Nanobody design against a RelE/ParE family toxin

The target is a type II toxin-antitoxin system RelE/ParE family toxin from Bacteroidota: MELKIFWSQLAEDQLIDIFQAGVKIAKKIVTDIVDKTIDIDKNPKIGQTEELLKDRKQEFRYLVSSNYKIIYYINLETQRIVIANVFDTRQNPEKLSETK

The starting nanobody, numbered sequentially along the chain: QVQLVESGGGLVQAGGSLRLSCAASGFLFIVWRMEWYRQAPGKEREGVAAIEPGGHGTRYADSVKGRFTISRDNAKNTVYLQMNSLKPEDTAVYYCNVESNNEERPGLQYWGQGTQVTVSA

Predicted structure:
Amino acid sequence: MELKIFWSQLAEDQLIDIFQAGVKIAKKIVTDIVDKTIDIDKNPKIGQTEELLKDRKQEFRYLVSSNYKIIYYINLETQRIVIANVFDTRQNPEKLSETK
Amino acid sequence: QVQLVESGGGLVQAGGSLRLSCAASGFLFIVWRMEWYRQAPGKEREGVAAIEPGGHGTRYADSVKGRFTISRDNAKNTVYLQMNSLKPEDTAVYYCNVESNNEERPGLQYWGQGTQVTVSA
Repeated sequence: MELKIFWSQLAEDQLIDIFQAGVKIAKKIVTDIVDKTIDIDKNPKIGQTEELLKDRKQEFRYLVSSNYKIIYYINLETQRIVIANVFDTRQNPEKLSETK
Repeated sequence: QVQLVESGGGLVQAGGSLRLSCAASGFLFIVWRMEWYRQAPGKEREGVAAIEPGGHGTRYADSVKGRFTISRDNAKNTVYLQMNSLKPEDTAVYYCNVESNNEERPGLQYWGQGTQVTVSA
């Protein structure tokens, strides 16, 4: 079974927003987030279960990079790992509900 | 809006080296797969090398393994193909390609206009 990593539009937009801050540290933050995801395909359950989204059918998990939770799930129908949300933990946790 | 511009091609003797560059714009480069393809006169376009987002996970055609190296510079939105120990059969137009890994538009591909590499005996 070969899983490939895909990104939701929400997660891409979040990376774009970080990257467009335009400073060197923002570019490093984006690079570190992407680098954190590169081995999920080899160990899909490496992330912790996201308890705030436990009522969702996707079984969301997360990894942490800097102040960000990288929210992901495994889509078995498409054989993809979907990075669903790059969530800034400095925000209100209720905004995690925007994860699709 | 997506643009890919290849450069670095030229004429080189067998055994020589070239470094190709592909400058990308119009998309979030760091999360997209980047690939190099080539097409010799009268032949079908073939895959040469691929690199996953973040610079991790490289793949090569058997005919170029050990001689070519793909790399990416995410700060410059640029993919490179270092070609060493070049052979006349490497003569081709080399194309840069990006394949979308956006869950809404999976597998969509964009191509550059290509750069000519000619390897003389």

All structures here are computational predictions, and all effects are calculated from their interfaces rather than measured.

Trial 1. With V31M in CDR1, the modelled interaction gets stronger. The binder's Val31 rests against target Trp7 and Glu12, and methionine keeps these contacts while also reaching Leu15 on a target helix. The longer, flexible nonpolar side chain probably fills this hydrophobic patch better. Binder Pro106 loses contact with target Arg80, but the variant becomes the working design.

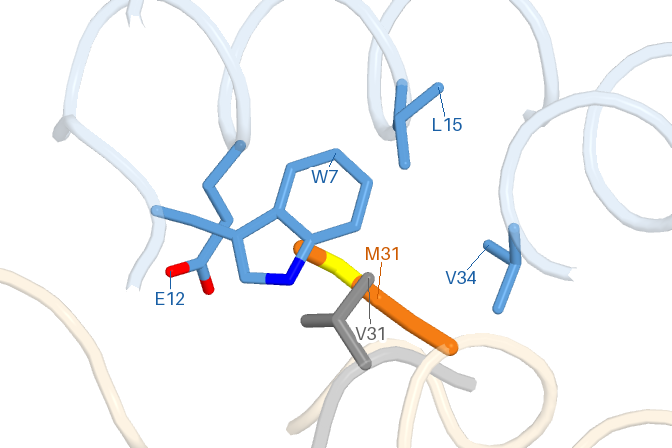
V31M beside target Trp7, Glu12, Leu15 and Val34, with the old side chain gray, the new one orange and target residues blue. Dashes in these pictures mark polar contacts in a single prediction; the text follows the consensus of the predictions, so the two can differ.

Trial 2. P53W/E99K/N101W, spanning CDR2 and CDR3, is predicted to weaken binding greatly and is dropped. In the working design, Pro53 touches target Val34, Glu99 forms a salt bridge with target Lys4, and Asn101 lies against target Phe6 while hydrogen bonding to Trp7, backbone to backbone. The variant has no reliable placement. Crowding by the tryptophans and repulsion between lysines are both plausible causes.

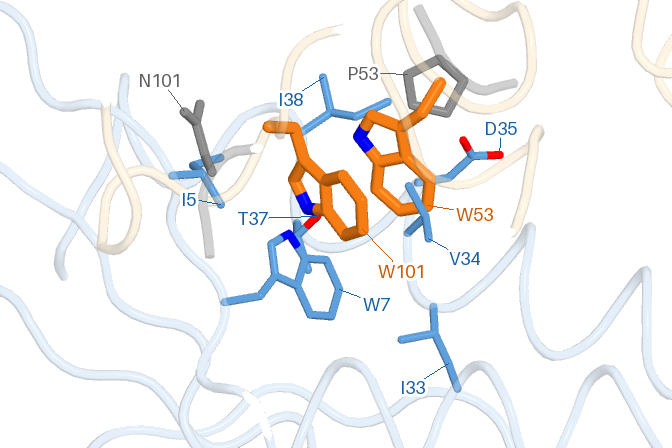
N101W and P53W laid onto the earlier design's pose, near target Ile5, Trp7, Val34 and Ile38.

Trial 3. M31V/N101Q/N102D underperforms badly in silico and is set aside. It undoes the CDR1 methionine, lengthens the CDR3 residue beside target Phe6, and replaces Asn102, which hydrogen bonds to target Gln9 and Glu12. Aspartate there would face a like charge on Glu12, but the complex is too uncertain to confirm this explanation.

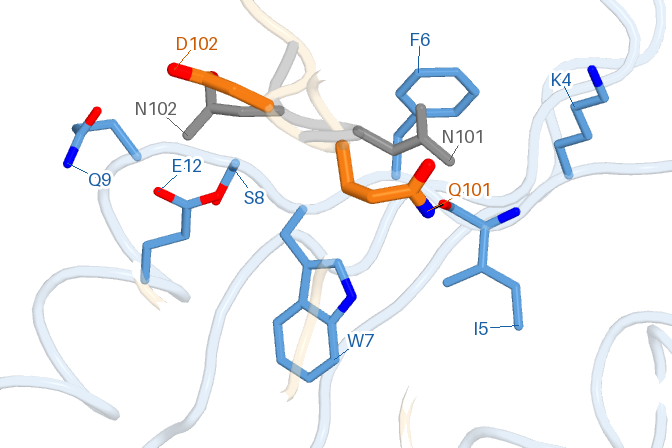
N102D and N101Q with target Phe6, Trp7, Gln9 and Glu12.

Trial 4. For N101F/P106D, both in CDR3, the predicted effect is about neutral, and the working design stands. Phe101 retains the backbone hydrogen bond to target Trp7 and the contact with Phe6, and extends to Lys4. Asp106 touches target Phe6 as proline does and adds a salt bridge to Arg80. The added contacts bring no net gain, perhaps because exposed ones barely repay the cost of displacing water.

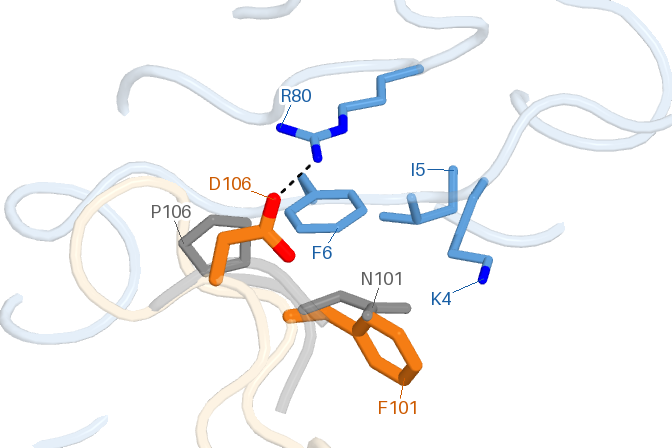
N101F and P106D with target Lys4, Ile5, Phe6 and Arg80.

Trial 5. Under E99D/N102D/E103D, all in CDR3, the modelled interface deteriorates sharply, so none is kept. No dependable pose emerges. Shortening the glutamates could disturb Glu99's salt bridge to target Lys4 and Glu103's contact with target Val82. Glu103 also pairs its backbone with target Trp7. As in trial 3, Asp102 puts an acid where asparagine bonds to target Glu12, making it a suspect, though it is never tested alone.

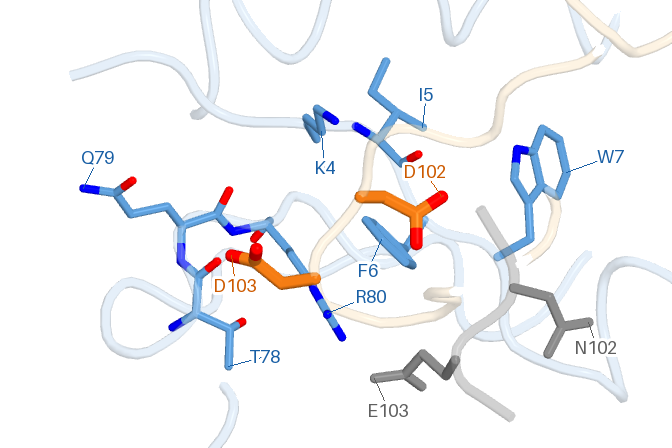
E103D and N102D laid onto the earlier design's pose, near target Phe6, Trp7 and Arg80.

Trial 6. M31V/R105D makes the modelled interaction much weaker and is discarded. Of the methionine's partners on the target, Val31 holds only Trp7. In CDR3, Arg105 hydrogen bonds to target Gln9 and forms a salt bridge with Glu12, whereas Asp105 finds no lasting partner. Binder Leu28 also leaves target Phe19, and new contacts from binder Phe27, Leu28 and His56 do not compensate. Reduced nonpolar packing and the charge reversal probably both contribute.

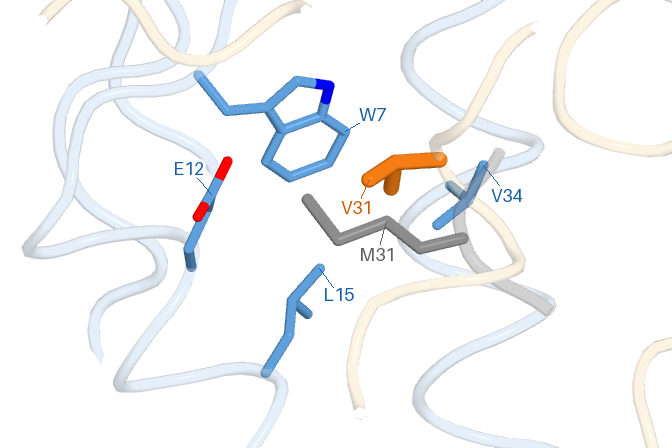
M31V with target Trp7, Glu12, Leu15 and Val34.

Trial 7. S100L/N102R in CDR3 is predicted to strengthen binding greatly and becomes the working design. Arg102 trades asparagine's hydrogen bonds to target Gln9 and Glu12 for a salt bridge with Glu12, taking over that role from binder Arg105. Binder Glu104 now lies against target Ser8 and bonds to the Gln9 backbone, and binder Pro53 reaches target Ile38. Neither serine nor leucine at 100 steadily touches the target. Charge pairing is an appealing explanation, but Leu100 could also help by shaping the loop.

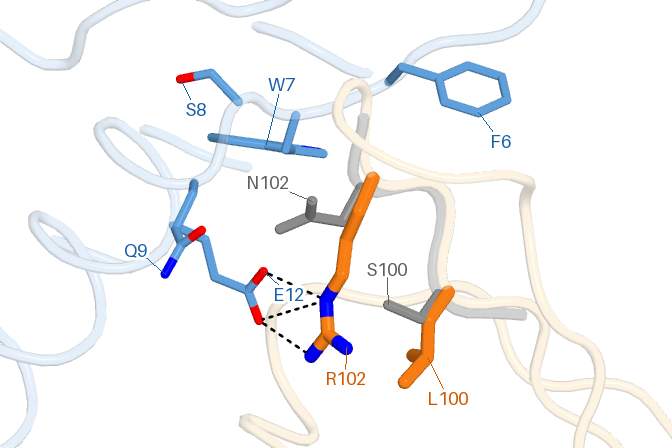
N102R and S100L with target Trp7, Ser8, Gln9 and Glu12.

Trial 8. With G54P/E99Q/P106A, the modelled interface improves, and all three mutations enter the working design. In CDR2, Gly54 only grazes target Asp35, while proline sits against Thr31, Val34 and Asp35 on a target helix. Its ring adds nonpolar surface and may stiffen the loop. In CDR3, Gln99 gives up the salt bridge to target Lys4, and position 106 has no persistent contact before or after. Binder Glu52 gains target Ile38, and binder Ile30 shifts from target Phe19 and Val30 to Thr31. Pro54 is the likeliest contributor, though it is not isolated.

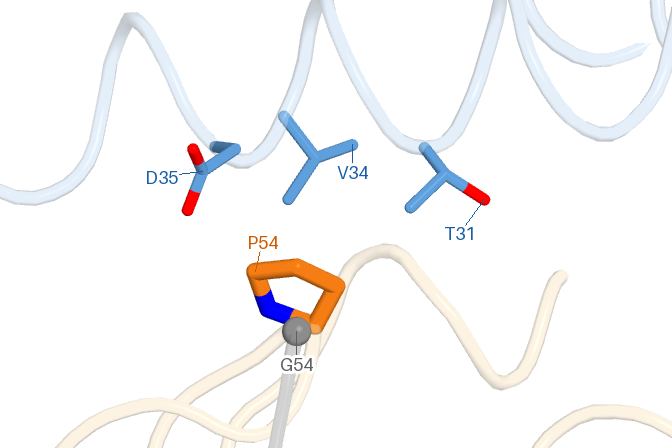
G54P with target Thr31, Val34 and Asp35.

Trial 9. The predicted effect of L28D/M31R in CDR1 is strongly negative, and the pair is rejected. Leu28 covers target Leu15, Ile16 and Phe19, while Met31 meets target Trp7, Glu12 and Leu15. The variant cannot be placed with confidence. Burying charges against this largely hydrophobic surface would be costly, even with Glu12 as a possible partner for the arginine.

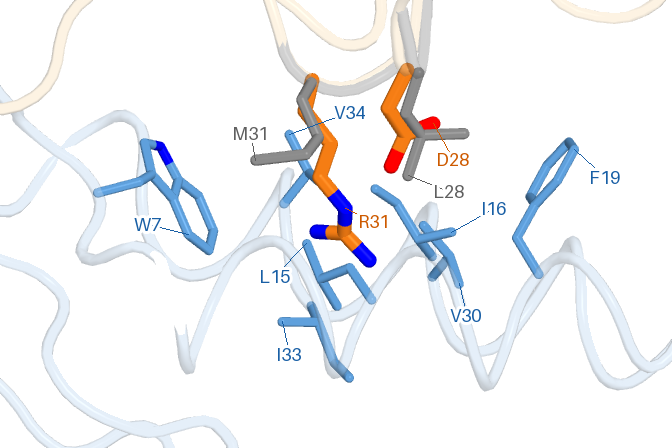
M31R and L28D laid onto the earlier design's pose, near target Trp7, Leu15, Ile16 and Phe19.

Trial 10. I30E/P53L/P54V leaves the modelled interaction far weaker and is not adopted. Ile30 in CDR1 touches target Thr31, and the CDR2 prolines together cover target Thr31, Val34, Asp35 and Ile38. The variant's pose is unresolved. Leucine and valine remain nonpolar, so altered loop shape may matter, as may the new charge at 30.

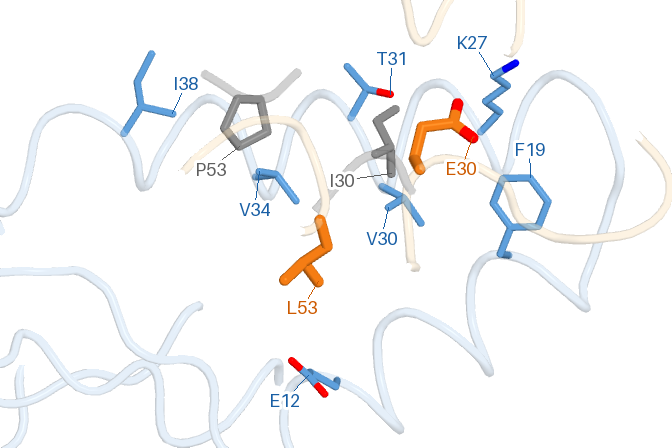
I30E and P53L with target Val30, Thr31, Val34 and Ile38.

Trial 11. M31V/P54G/R102N, which restores a starting residue in each CDR, underperforms by a wide margin in silico and is dropped. Val31 retains only target Trp7, and Gly54 just brushes target Thr31 and Asp35. Asn102 touches target Trp7 and Glu12 but offers Glu12 a hydrogen bond in place of a salt bridge. The CDR3 backbone pairing also shifts: Glu103 loses its bond to target Trp7, and Asn101 gains one to Ile5. This supports Met31, Pro54 and Arg102 as a group.

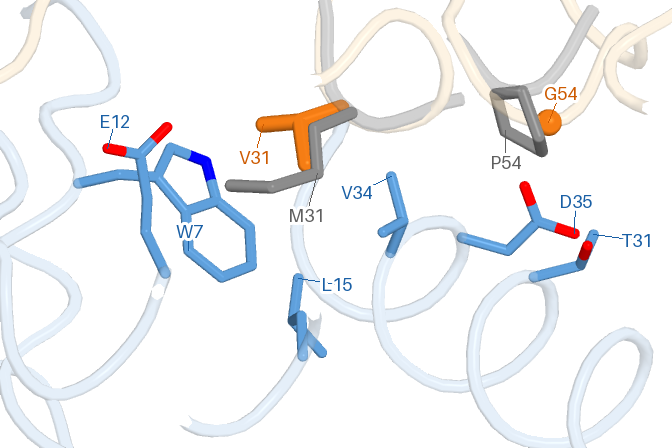
M31V and P54G with target Trp7, Leu15, Thr31 and Val34.

Trial 12. P54Y/N101V is predicted to weaken binding severely, so the working design stays. No trustworthy complex is obtained. Tyrosine may be too bulky for the place where Pro54 meets target Thr31, Val34 and Asp35. Valine could in principle keep Asn101's backbone bond to target Trp7, but its branching might fit poorly beside Phe6.

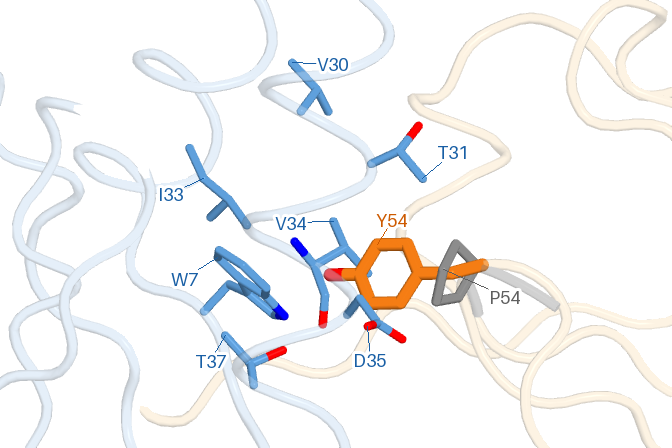
P54Y laid onto the earlier design's pose, near target Thr31, Val34 and Asp35.

Trial 13. With E104R in CDR3, the modelled interface deteriorates markedly, and glutamate is retained. Glu104 nestles against target Ser8 and Gln9 and hydrogen bonds to the Gln9 backbone, while arginine makes no sustained contact. A carboxylate can accept a hydrogen bond from a backbone NH, which arginine's side chain cannot, and this may explain the loss. Here the effect belongs to a single mutation.

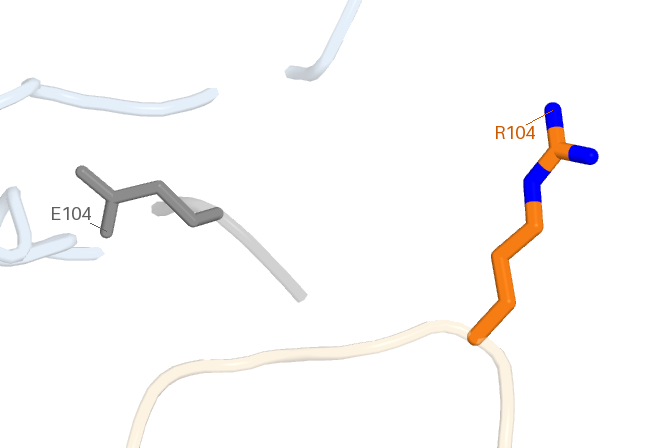
E104R with the old binder laid onto the new pose, and no target residue close enough to be drawn.

Trial 14. For N101Y/R102L in CDR3, the predicted effect is negative, and neither is carried forward. Tyr101 behaves like the earlier phenylalanine, touching target Lys4 and Phe6 and preserving the backbone bond to Trp7. Leu102 contacts target Trp7 and Glu12 but cannot form a salt bridge, which is probably the main cost. Binder Arg33 also comes near the like-charged target Lys4, and binder Glu52 leaves target Ile38.

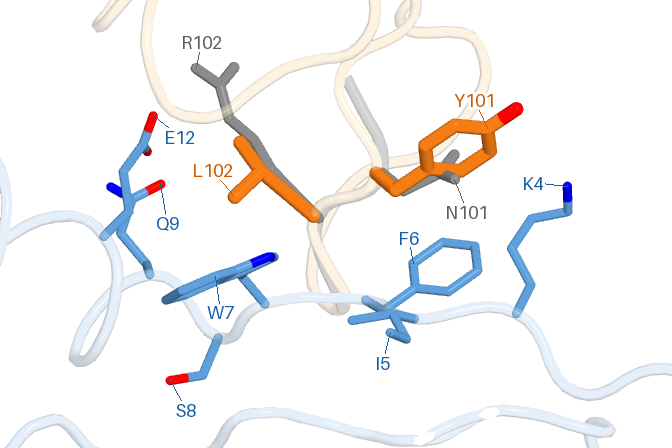
N101Y and R102L with target Lys4, Phe6, Trp7 and Glu12.

Trial 15. M31F/P54V/R105K, one mutation per CDR, makes the modelled interaction much weaker and is set aside. The placement is too uncertain to assign new contacts. A rigid phenyl ring may not fit where Met31 meets target Trp7, Glu12 and Leu15. Valine removes the proline ring from beside target Val34, and lysine may not reproduce Arg105's hydrogen bond to target Gln9.

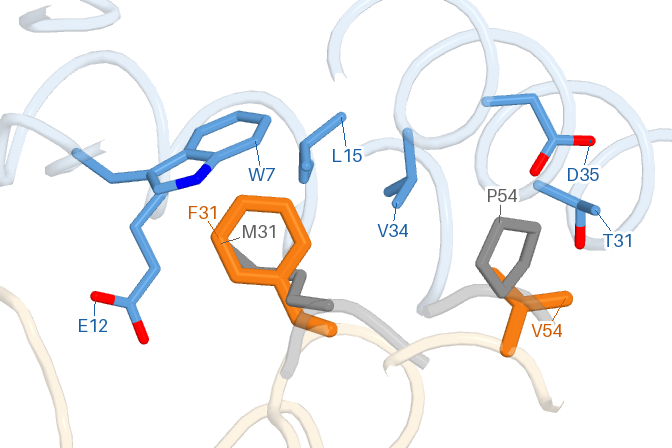
M31F and P54V with target Trp7, Leu15, Thr31 and Val34.

Trial 16. I30L/E52N/R105Y underperforms in silico and is not kept. In CDR1, Leu30 exchanges isoleucine's contact with target Thr31 for Phe19 and Val30. In CDR2, Asn52 loses glutamate's contact with target Ile38, and neighbouring Pro53 loses Ile38 too. In CDR3, Tyr105 only skims target Phe6 and Gln9, without arginine's hydrogen bond. These losses seem to outweigh whatever the leucine offers.

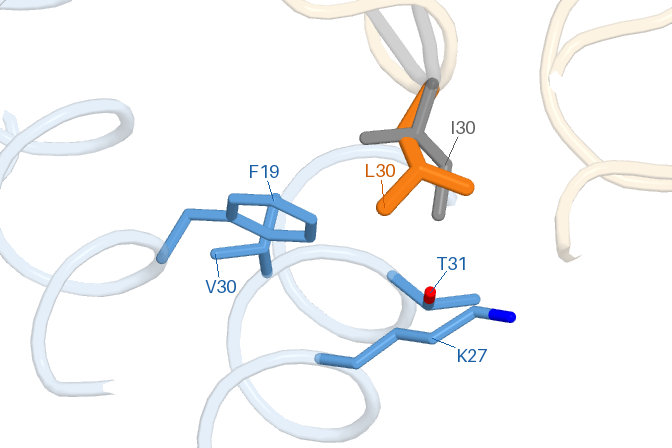
I30L with target Phe19, Lys27, Val30 and Thr31.

Trial 17. L28I/E52R is predicted to weaken binding greatly, and the working design is unchanged. In CDR1, Ile28 keeps target Leu15 and Ile16 but misses Phe19, suggesting that the position of the branch matters. In CDR2, Arg52 keeps the contact with target Ile38, bonds to its backbone and forms a salt bridge with Asp41, but also approaches the positive Lys42. Binder Ile30 gains target Val30. With gains and losses mixed, the contacts do not readily explain so large a drop.

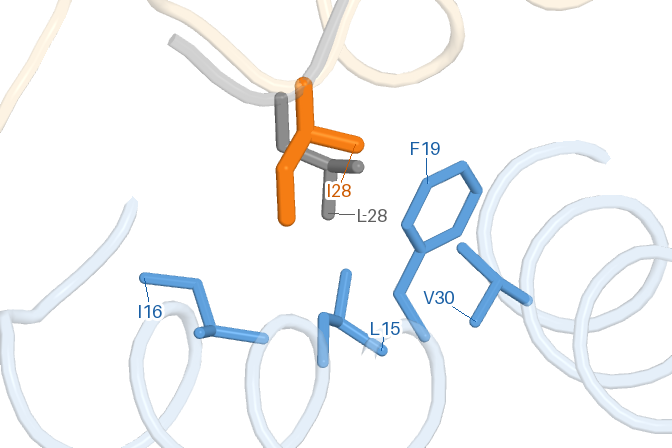
L28I with target Leu15, Ile16, Phe19 and Val30.

Trial 18. Under P53V/N101S/E104Y, the modelled interface deteriorates steeply, and the variant is discarded. No convincing pose is found. The mutations remove the CDR2 proline touching target Val34 and Ile38, shrink the CDR3 side chain beside target Phe6, and replace the glutamate at the Gln9 backbone. Trial 13 makes the loss of Glu104 a likely contributor.

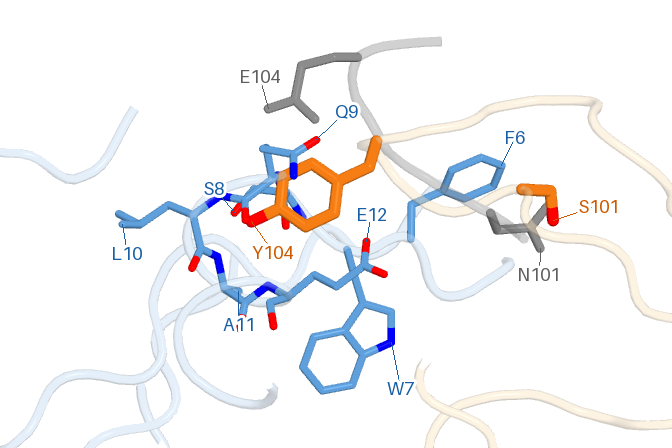
E104Y and N101S laid onto the earlier design's pose, near target Phe6, Trp7, Ser8 and Gln9.

The best design is the one from trial 8, carrying V31M/G54P/E99Q/S100L/N102R/P106A. It far outperforms the start in silico, and its interface is predicted with confidence.

Final sequence: QVQLVESGGGLVQAGGSLRLSCAASGFLFIMWRMEWYRQAPGKEREGVAAIEPPGHGTRYADSVKGRFTISRDNAKNTVYLQMNSLKPEDTAVYYCNVQLNREERAGLQYWGQGTQVTVSA

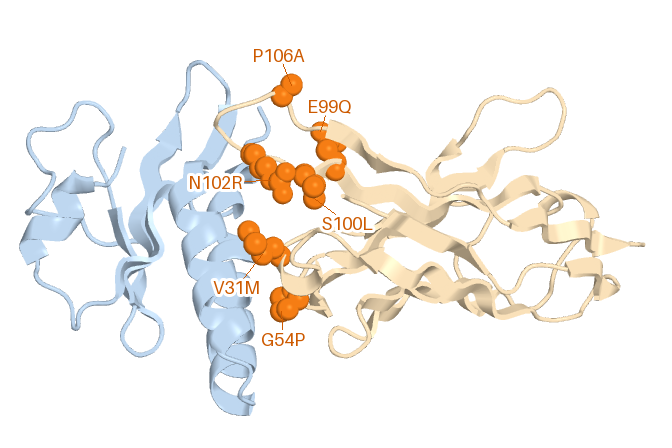
The final complex, with the target pale blue, the binder pale orange and side chains that differ from the start as orange spheres.

Against this target, the predictions favor well-fitted nonpolar side chains on the helices. In CDR1, these are Leu28 against target Leu15, Ile16 and Phe19, Ile30 against Thr31, and a flexible Met31 between Trp7 and Leu15, with binder Trp32 also touching Trp7. In CDR2, they are compact prolines at 53 and 54 over target Thr31, Val34 and Ile38, flanked by Glu52 against Ile38 and His56 hydrogen bonding to Asp35.

In CDR3, the predictions favor backbone pairing from positions 101 and 103 to Trp7 on a target strand, with Glu103 also resting on Val82. Asparagine suffices at 101, where phenylalanine and tyrosine also preserve the pairing. The adjacent helix is best met by a positive Arg102 for target Glu12, an acceptor such as Glu104 for the Gln9 backbone, and a donor such as Arg105 for Gln9.

The models disfavor arginine at 104 and variants that put charges on the CDR1 hydrophobic patch, place acids at 102 or 105, or replace the CDR2 prolines, although most of this evidence comes from combined mutations. Variants that add salt bridges to target Arg80 or Asp41 show no predicted benefit, and the bridge to Lys4 appears dispensable.